# A nanobody against a cyanobacterial HNH domain-containing protein

Target, an HNH domain-containing protein from Cyanophyceae: MATACFGECPLCGRSLKLTFHHLIPKKLHRRTRFKKAYSKAELNQGVWICRLCHDGIHDHYDEMALAKHFPTLESIKTDPKIQRHAEWVAKQKVRC

Starting nanobody: EVQLVESGGGLVQAGGSLRLSCVASGITIKNGVFAWYRQPPGNERDWVATISVFGTNYADSVKGRFTVSRDNAKNTLYLQMNSLEPEDTATYYCWDLFDEIWGQGTLVTVSS

The two are predicted to dock like this:
Amino acid sequence: MATACFGECPLCGRSLKLTFHHLIPKKLHRRTRFKKAYSKAELNQGVWICRLCHDGIHDHYDEMALAKHFPTLESIKTDPKIQRHAEWVAKQKVRC
Amino acid sequence: EVQLVESGGGLVQAGGSLRLSCVASGITIKNGVFAWYRQPPGNERDWVATISVFGTNYADSVKGRFTVSRDNAKNTLYLQMNSLEPEDTATYYCWDLFDEIWGQGTLVTVSS
């Protein structure tokens, strides 16, 4: 399902391998209220970000909080906790 | 306290139209996820429509006839119901996905 993608991470700015982050986290897709509230296309929407940024998002917020407060890339980018993490990630070496 | 209050229900003849309102207090409707459900007499609640940051979604049975919208300034959700059929007779509820809060409902009766 997820395919490999390379590019600039929109959070940290590094150019490297990216991973797919579902804006409505995948774990929630099986819950009835989410299946009824969203179309399949909406549930599958996401953004490509690097592994360290992706892990940081999930380290800071659980799935329900992400769905409620961070349903768009812009909301993720403007969160102070995620910004601080992304600044740290930006300093990490990119391995080839 | 979070509260949702529906209004606008009533008796209408088949082919007619109604607009339902759901006024929210204690929360803002902007950027939230809200749905309309309906409960026909003697039946379970059925999903009708959803509004989210991604847009709107409709049950097949109402697609093209019903439109959900929101007015952020009035903190109010709307359900515009056109081309009503007797099968649309139900108590209509608005529902907040994340807080799992229901309104008390408003009755819509469509006569033939």

The site combined helical target residues, including R33, F34, A37, E42 and K68, with loop residues such as I24, Y38, Q45 and P71. The nanobody's CDR2 lay along A37, Y38 and E42, while CDR3 reached R33, F34 and K68. Numbering is sequential along each chain, rather than by an antibody scheme.

All structures and outcomes here were computed, and remain plausible but untested predictions. Every replacement was in the nanobody, and each mutant was built on and compared with the template, the best design up to that point.

## CDR2 around target E42

The G55Y mutant was predicted to associate with the target far less readily than the template. G55 in CDR2 had only grazed target E42, and with tyrosine there the complex could not be modelled reliably. The loop may have needed glycine's flexibility or small size.

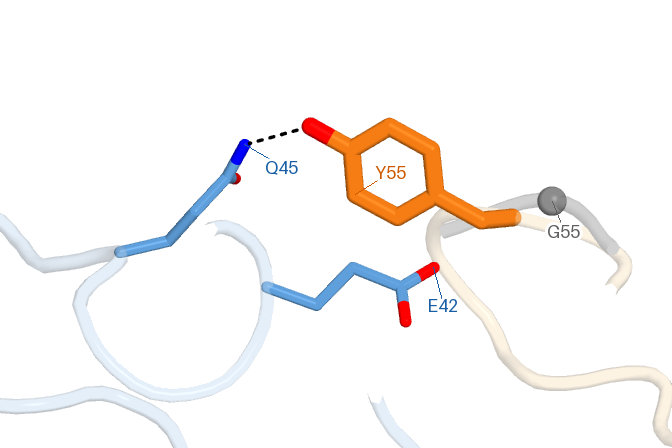
G55Y near target E42 and Q45, with the old side chain gray, the new one orange and target residues blue. These views use one predicted model apiece and draw its polar contacts as dashes; only those that persist from model to model count as bonds in the text.

In the S52T mutant, predicted recognition improved, and it became the template. Serine had scarcely reached target Y38 and E42, whereas threonine packed against both and hydrogen-bonded to E42. Its extra methyl group probably added surface and helped orient the hydroxyl.

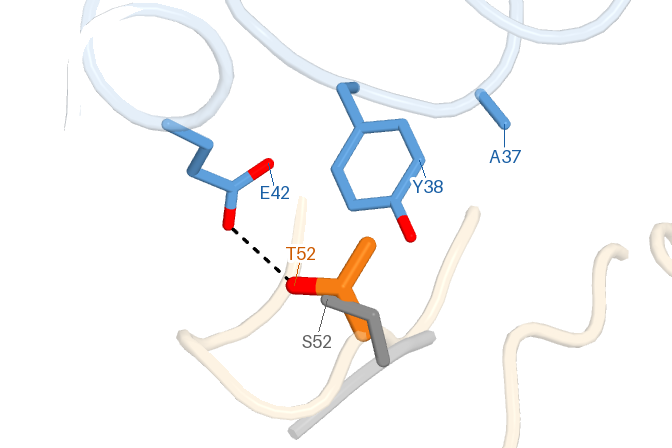
S52T beside target A37, Y38 and E42.

The N31D+T52K+G55R mutant was expected to bind far worse. No dependable arrangement emerged. Although lysine and arginine might seem to suit acidic target E42, they displaced the hydrogen-bonding threonine and the small glycine. The CDR1 replacement, near target K68 and P71, could not be judged separately.

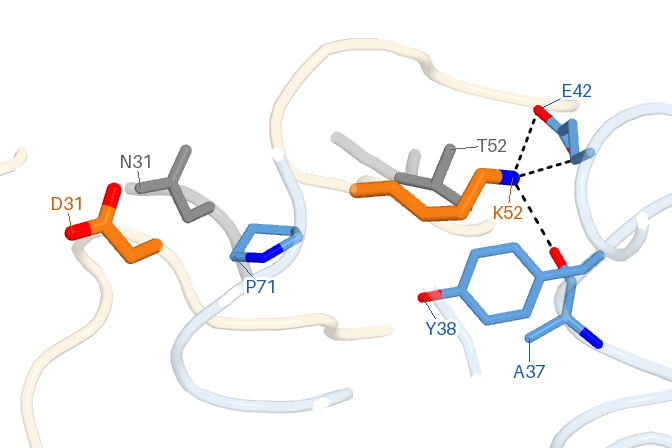
T52K and N31D with target A37, Y38, E42 and P71.

## Position 54 and the surface around target Y38

When V33S+F54L+D99W was introduced, predicted binding declined sharply. In the template, nanobody V33 had rested on target Y38, F54 had spanned target L23, I24, Y38, E42 and Q45, and D99 had formed a salt bridge with target K68. With all three altered, the model gave no trustworthy complex from which to apportion the loss.

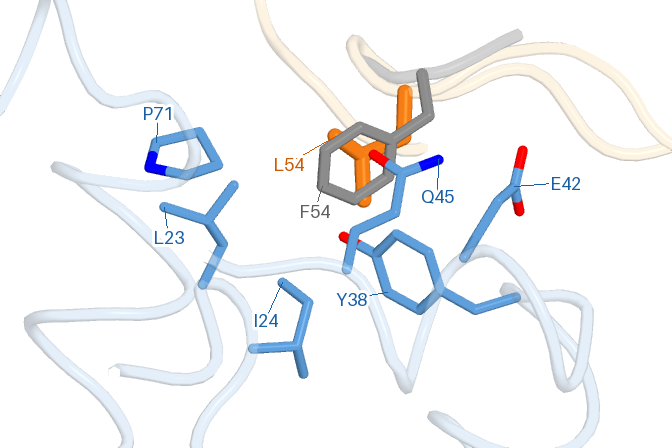
F54L amid target L23, I24, Y38, E42 and Q45.

Introduced into the template, T50M+F54V produced a large loss in computed binding. Methionine still packed against target A37, but valine kept only E42 among the ring's partners. Nanobody T52 lost its hold on E42, and V33 left Y38. Despite new CDR2 contacts with A37, the shorter side chain may have unsettled its neighbours.

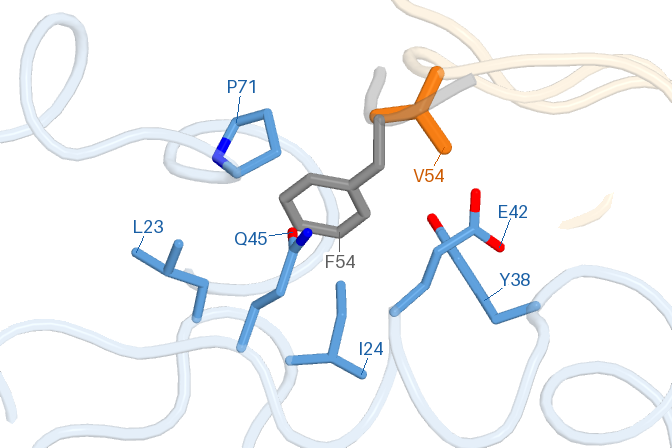
F54V facing target I24, Y38, E42 and Q45.

F54L alone seemed, in the model, to hurt binding. Leucine retained target E42 but lost L23, I24, Y38 and Q45, while nanobody T52 and V53 also lost packing. Nanobody N57 gained a hydrogen bond to the target A37 backbone. Hydrophobicity was apparently insufficient without the reach and flat face of a ring.

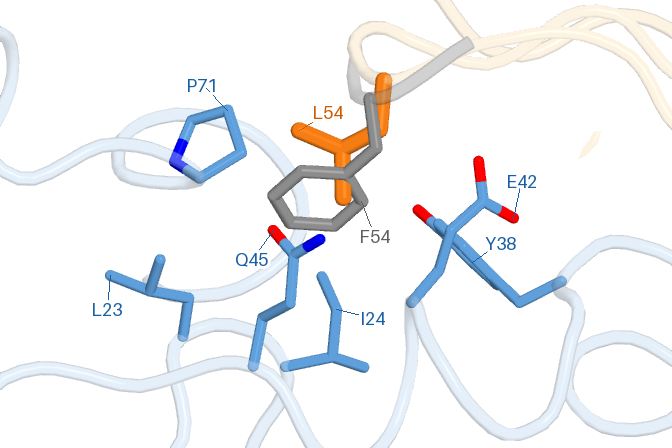
F54L with target L23, I24, Y38, E42 and Q45.

The V33Y+F54S+L97M mutant was predicted to associate far less readily. It put a bulky residue where valine had met target Y38, removed the CDR2 ring, and changed the CDR3 leucine that had lain against target R33, F34, A37 and Y38. Its placement was too uncertain for new contacts to be read.

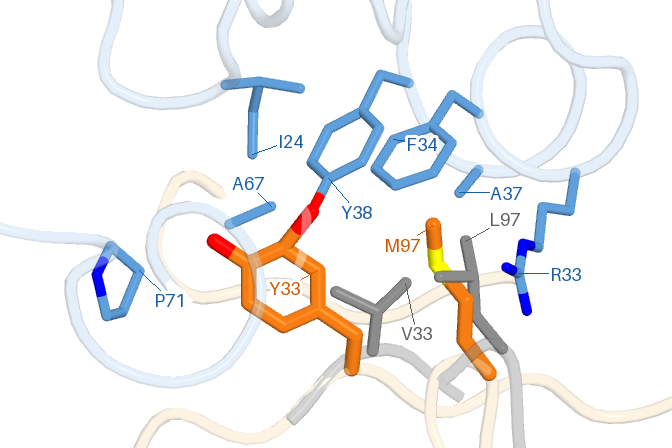
L97M and V33Y among target R33, F34, A37 and Y38.

## CDR3, CDR2 and the target helices

In the L97I+E100D mutant, predicted recognition was much poorer. Isoleucine kept the backbone hydrogen bond to target R33 and the packing on R33 and A37, but lost F34 and Y38. Aspartate, shorter than glutamate, gave up the salt bridge and hardly reached R33. Both replacements preserved chemical class while changing shape, and their costs were not separated.

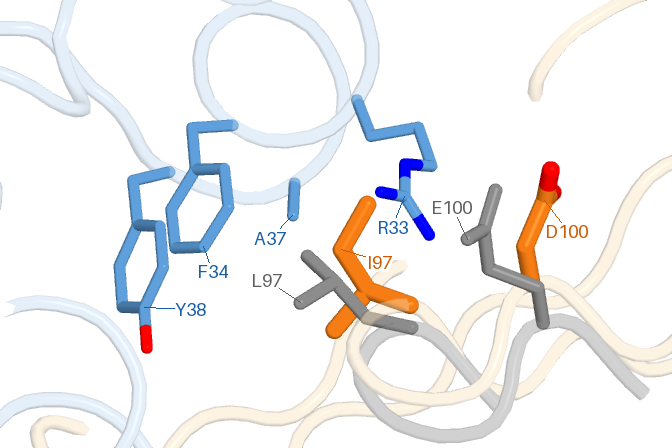
L97I and E100D beside target R33, F34, A37 and Y38.

The T52S+F54I mutant was expected to bind much worse. Serine still packed on target Y38 but lost E42, and isoleucine merely skimmed the surface that phenylalanine had covered. Nanobody T50 gained a hydrogen bond to the target A37 backbone, apparently too little to compensate.

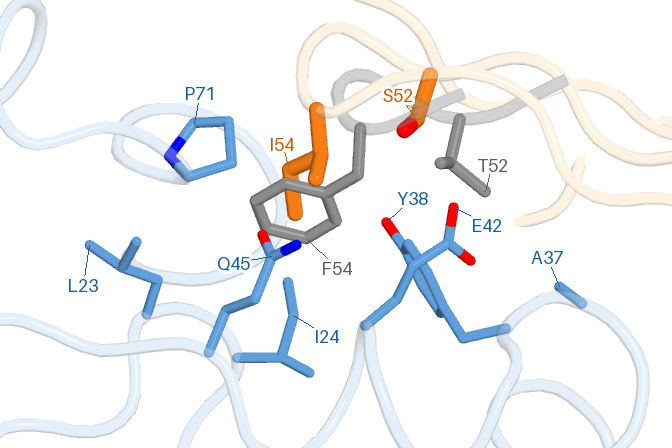
F54I and T52S with target I24, Y38, E42 and Q45.

When F98A was introduced, modelled binding fell steeply. This CDR3 phenylalanine had packed against target F34, M64, A67 and K68, and without it no reliable complex formed. The ring probably anchored the loop on a largely nonpolar patch that a methyl group could not cover.

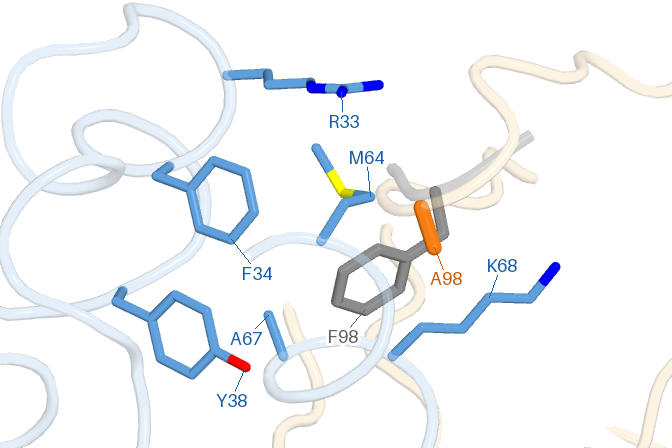
F98A against target F34, M64, A67 and K68.

T52R+E100D produced a large loss in predicted binding. The threonine hydrogen-bonded to target E42 and the glutamate paired with target R33 were both gone, and the nanobody's position became uncertain. Arginine, like lysine, may have been too long for position 52, though neither was tested alone.

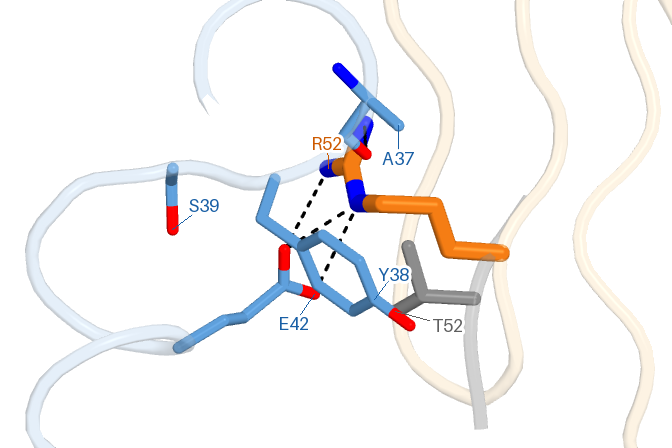
T52R near target A37, Y38, S39 and E42.

## Polar contacts and the target P71 loop

E100Q seemed neutral for predicted binding and was not retained. Glutamine lost the salt bridge to target R33 but still packed against it. Since glutamine matches glutamate in length, reach may have mattered more than charge here.

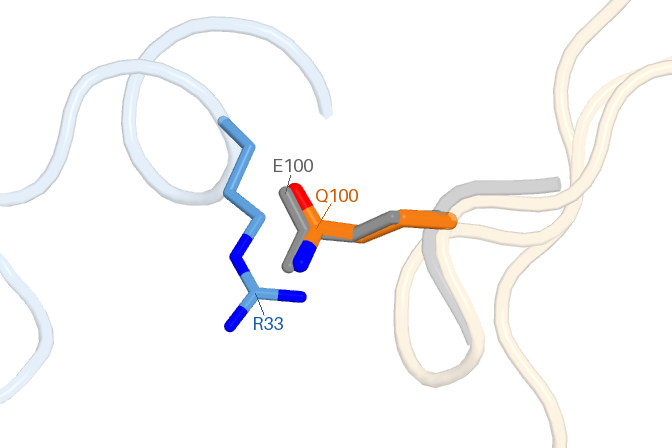
E100Q beside target R33.

The N31D mutant was predicted to associate about as readily as the template, which was kept. Asparagine had brushed target K68 and P71, and aspartate brushed only K68. The added negative charge made no salt bridge with that lysine.

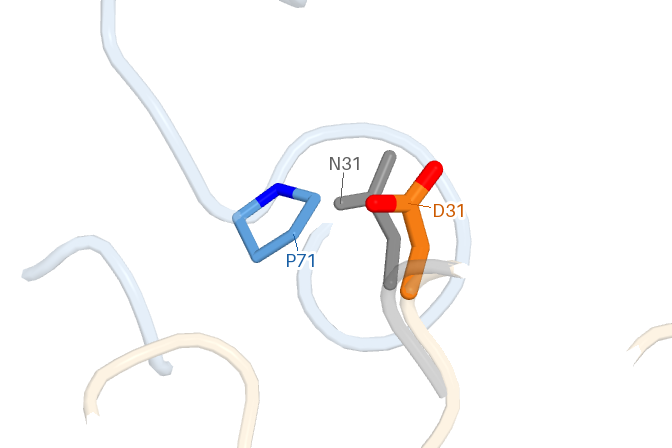
N31D near target P71.

In the F54Y+E100Q mutant, predicted recognition improved, and both replacements entered the template. Tyrosine kept target I24, Y38, E42 and Q45, exchanged L23 for P71, and hydrogen-bonded to the P71 backbone, presumably through its hydroxyl. Nanobody N57 also gained a hydrogen bond to the target A37 backbone, while V53 left target T72. Because E100Q alone had been neutral, tyrosine was the likely source of the gain.

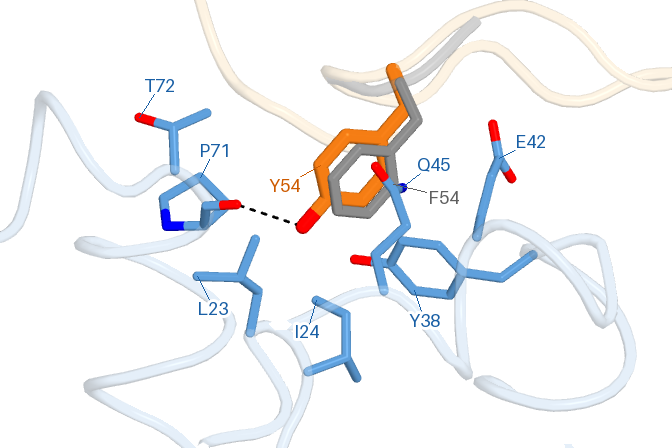
F54Y among target I24, Y38, E42, Q45 and P71.

The T50L+Y54L mutant was expected to bind far worse. Leucines replaced the threonine on target A37 and the tyrosine bonded to target P71, leaving no credible complex. This agreed with leucine's earlier showing at position 54, but left the effect of T50L unknown.

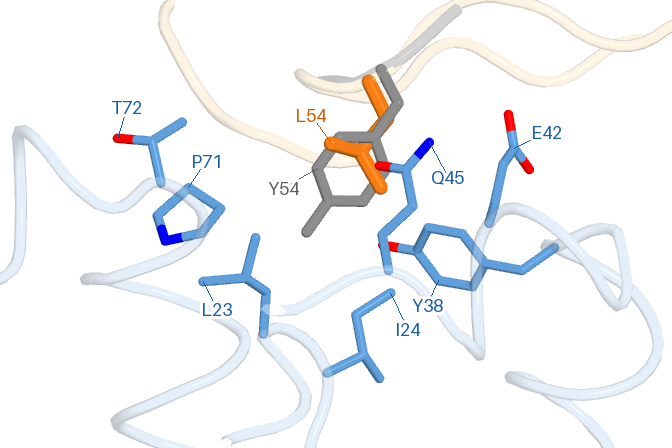
Y54L facing target I24, Y38, E42, Q45 and P71.

## Contacts across the CDR loops

When N57D+D99F+Q100H was introduced, predicted binding dropped markedly, and the model could not place the nanobody with confidence. N57 had hydrogen-bonded to the target A37 backbone and E42. Aspartate lacks its donor group and could repel E42. Phenylalanine could not preserve the salt bridge to target K68, and histidine's effect beside target R33 was unresolved.

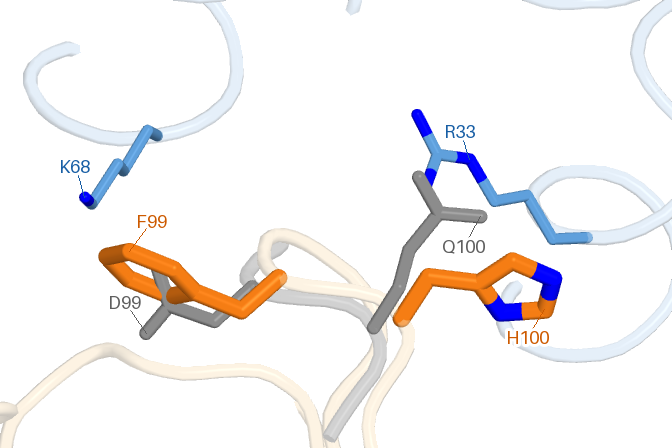
Q100H and D99F with target R33 and K68.

Y54W+N57R+L97E produced a large loss in computed binding. Tryptophan kept target Y38, E42 and Q45 but lost I24 and P71. Arginine bonded to the target K36 backbone instead of A37 and E42. Glutamate still packed on target R33 but lost F34 and the backbone hydrogen bond. Nanobody T50, T52 and W95 also lost contacts while N31 and V53 gained some, suggesting that the whole interface had shifted.

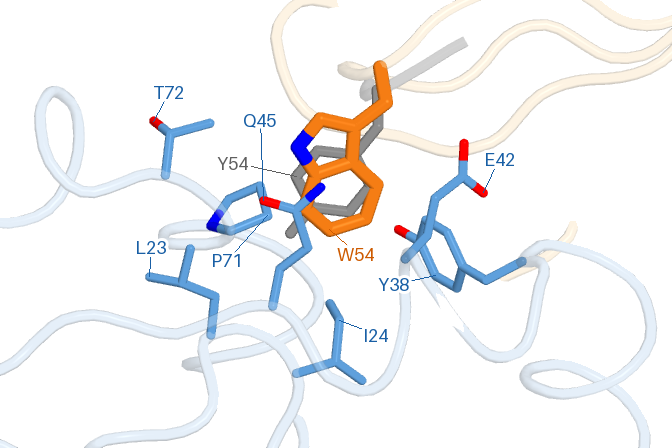
Y54W amid target I24, Y38, E42, Q45 and P71.

N31I+V33A+V53A seemed to help predicted binding and became the template. Nanobody N31 had lacked a stable contact, whereas isoleucine packed against target K68, plausibly along its hydrocarbon stem. The alanines at 33 and 53 still met target Y38 and P71, respectively. New packing or a closer fit could explain the gain, but no replacement was isolated.

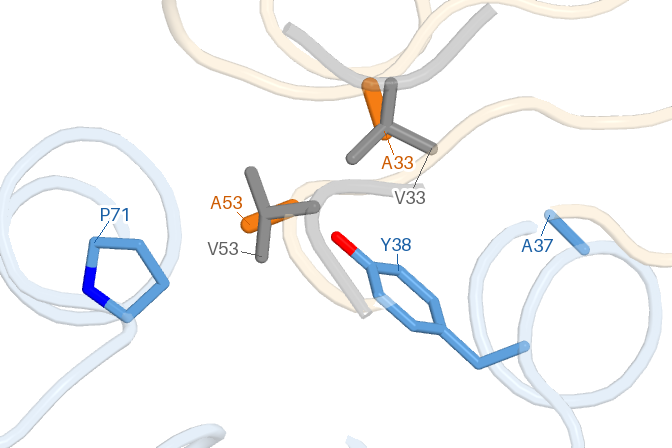
V33A and V53A beside target A37, Y38 and P71.

## What the target asks of a binder

The best design carried N31I+V33A+S52T+V53A+F54Y+E100Q. It was predicted to bind far better than the starting nanobody, with a confidently modelled interface.

Its sequence: EVQLVESGGGLVQAGGSLRLSCVASGITIKIGAFAWYRQPPGNERDWVATITAYGTNYADSVKGRFTVSRDNAKNTLYLQMNSLEPEDTATYYCWDLFDQIWGQGTLVTVSS

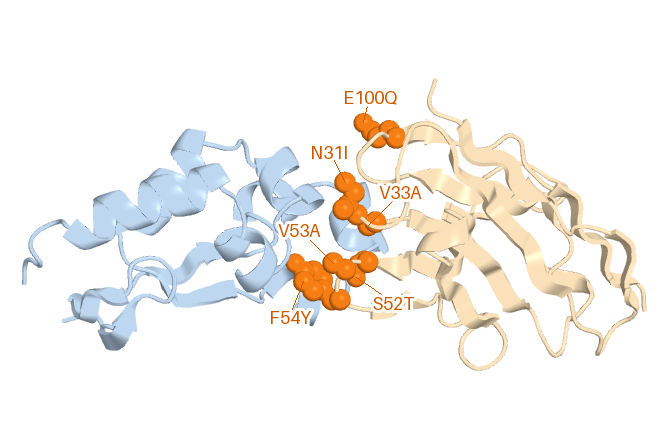
The whole final complex, with the target pale blue, the nanobody pale orange and side chains that differ from the start as orange spheres.

The predictions favored two aromatic anchors on the nanobody: tyrosine at 54, spanning target I24, Y38, E42 and Q45 and bonding to the P71 backbone, and phenylalanine at 98, covering target F34, M64, A67 and K68. They also favored threonine at 52 for its hydrogen bond to target E42.

Supporting nanobody contacts, whose individual worth was untested, came from T50 and N57 at the target A37 backbone, W95 and L97 at target R33, D99 and I31 at target K68, and framework W47 at target K36. Alanine sufficed at 33 and 53, and either glutamate or glutamine served at 100.

The predictions argued against aliphatic residues at 54, trimming the ring at 98, and a bulky side chain at 55. Long cationic residues at 52, changes to L97 and aspartate at 100 also warranted caution, although they were tried only in combinations.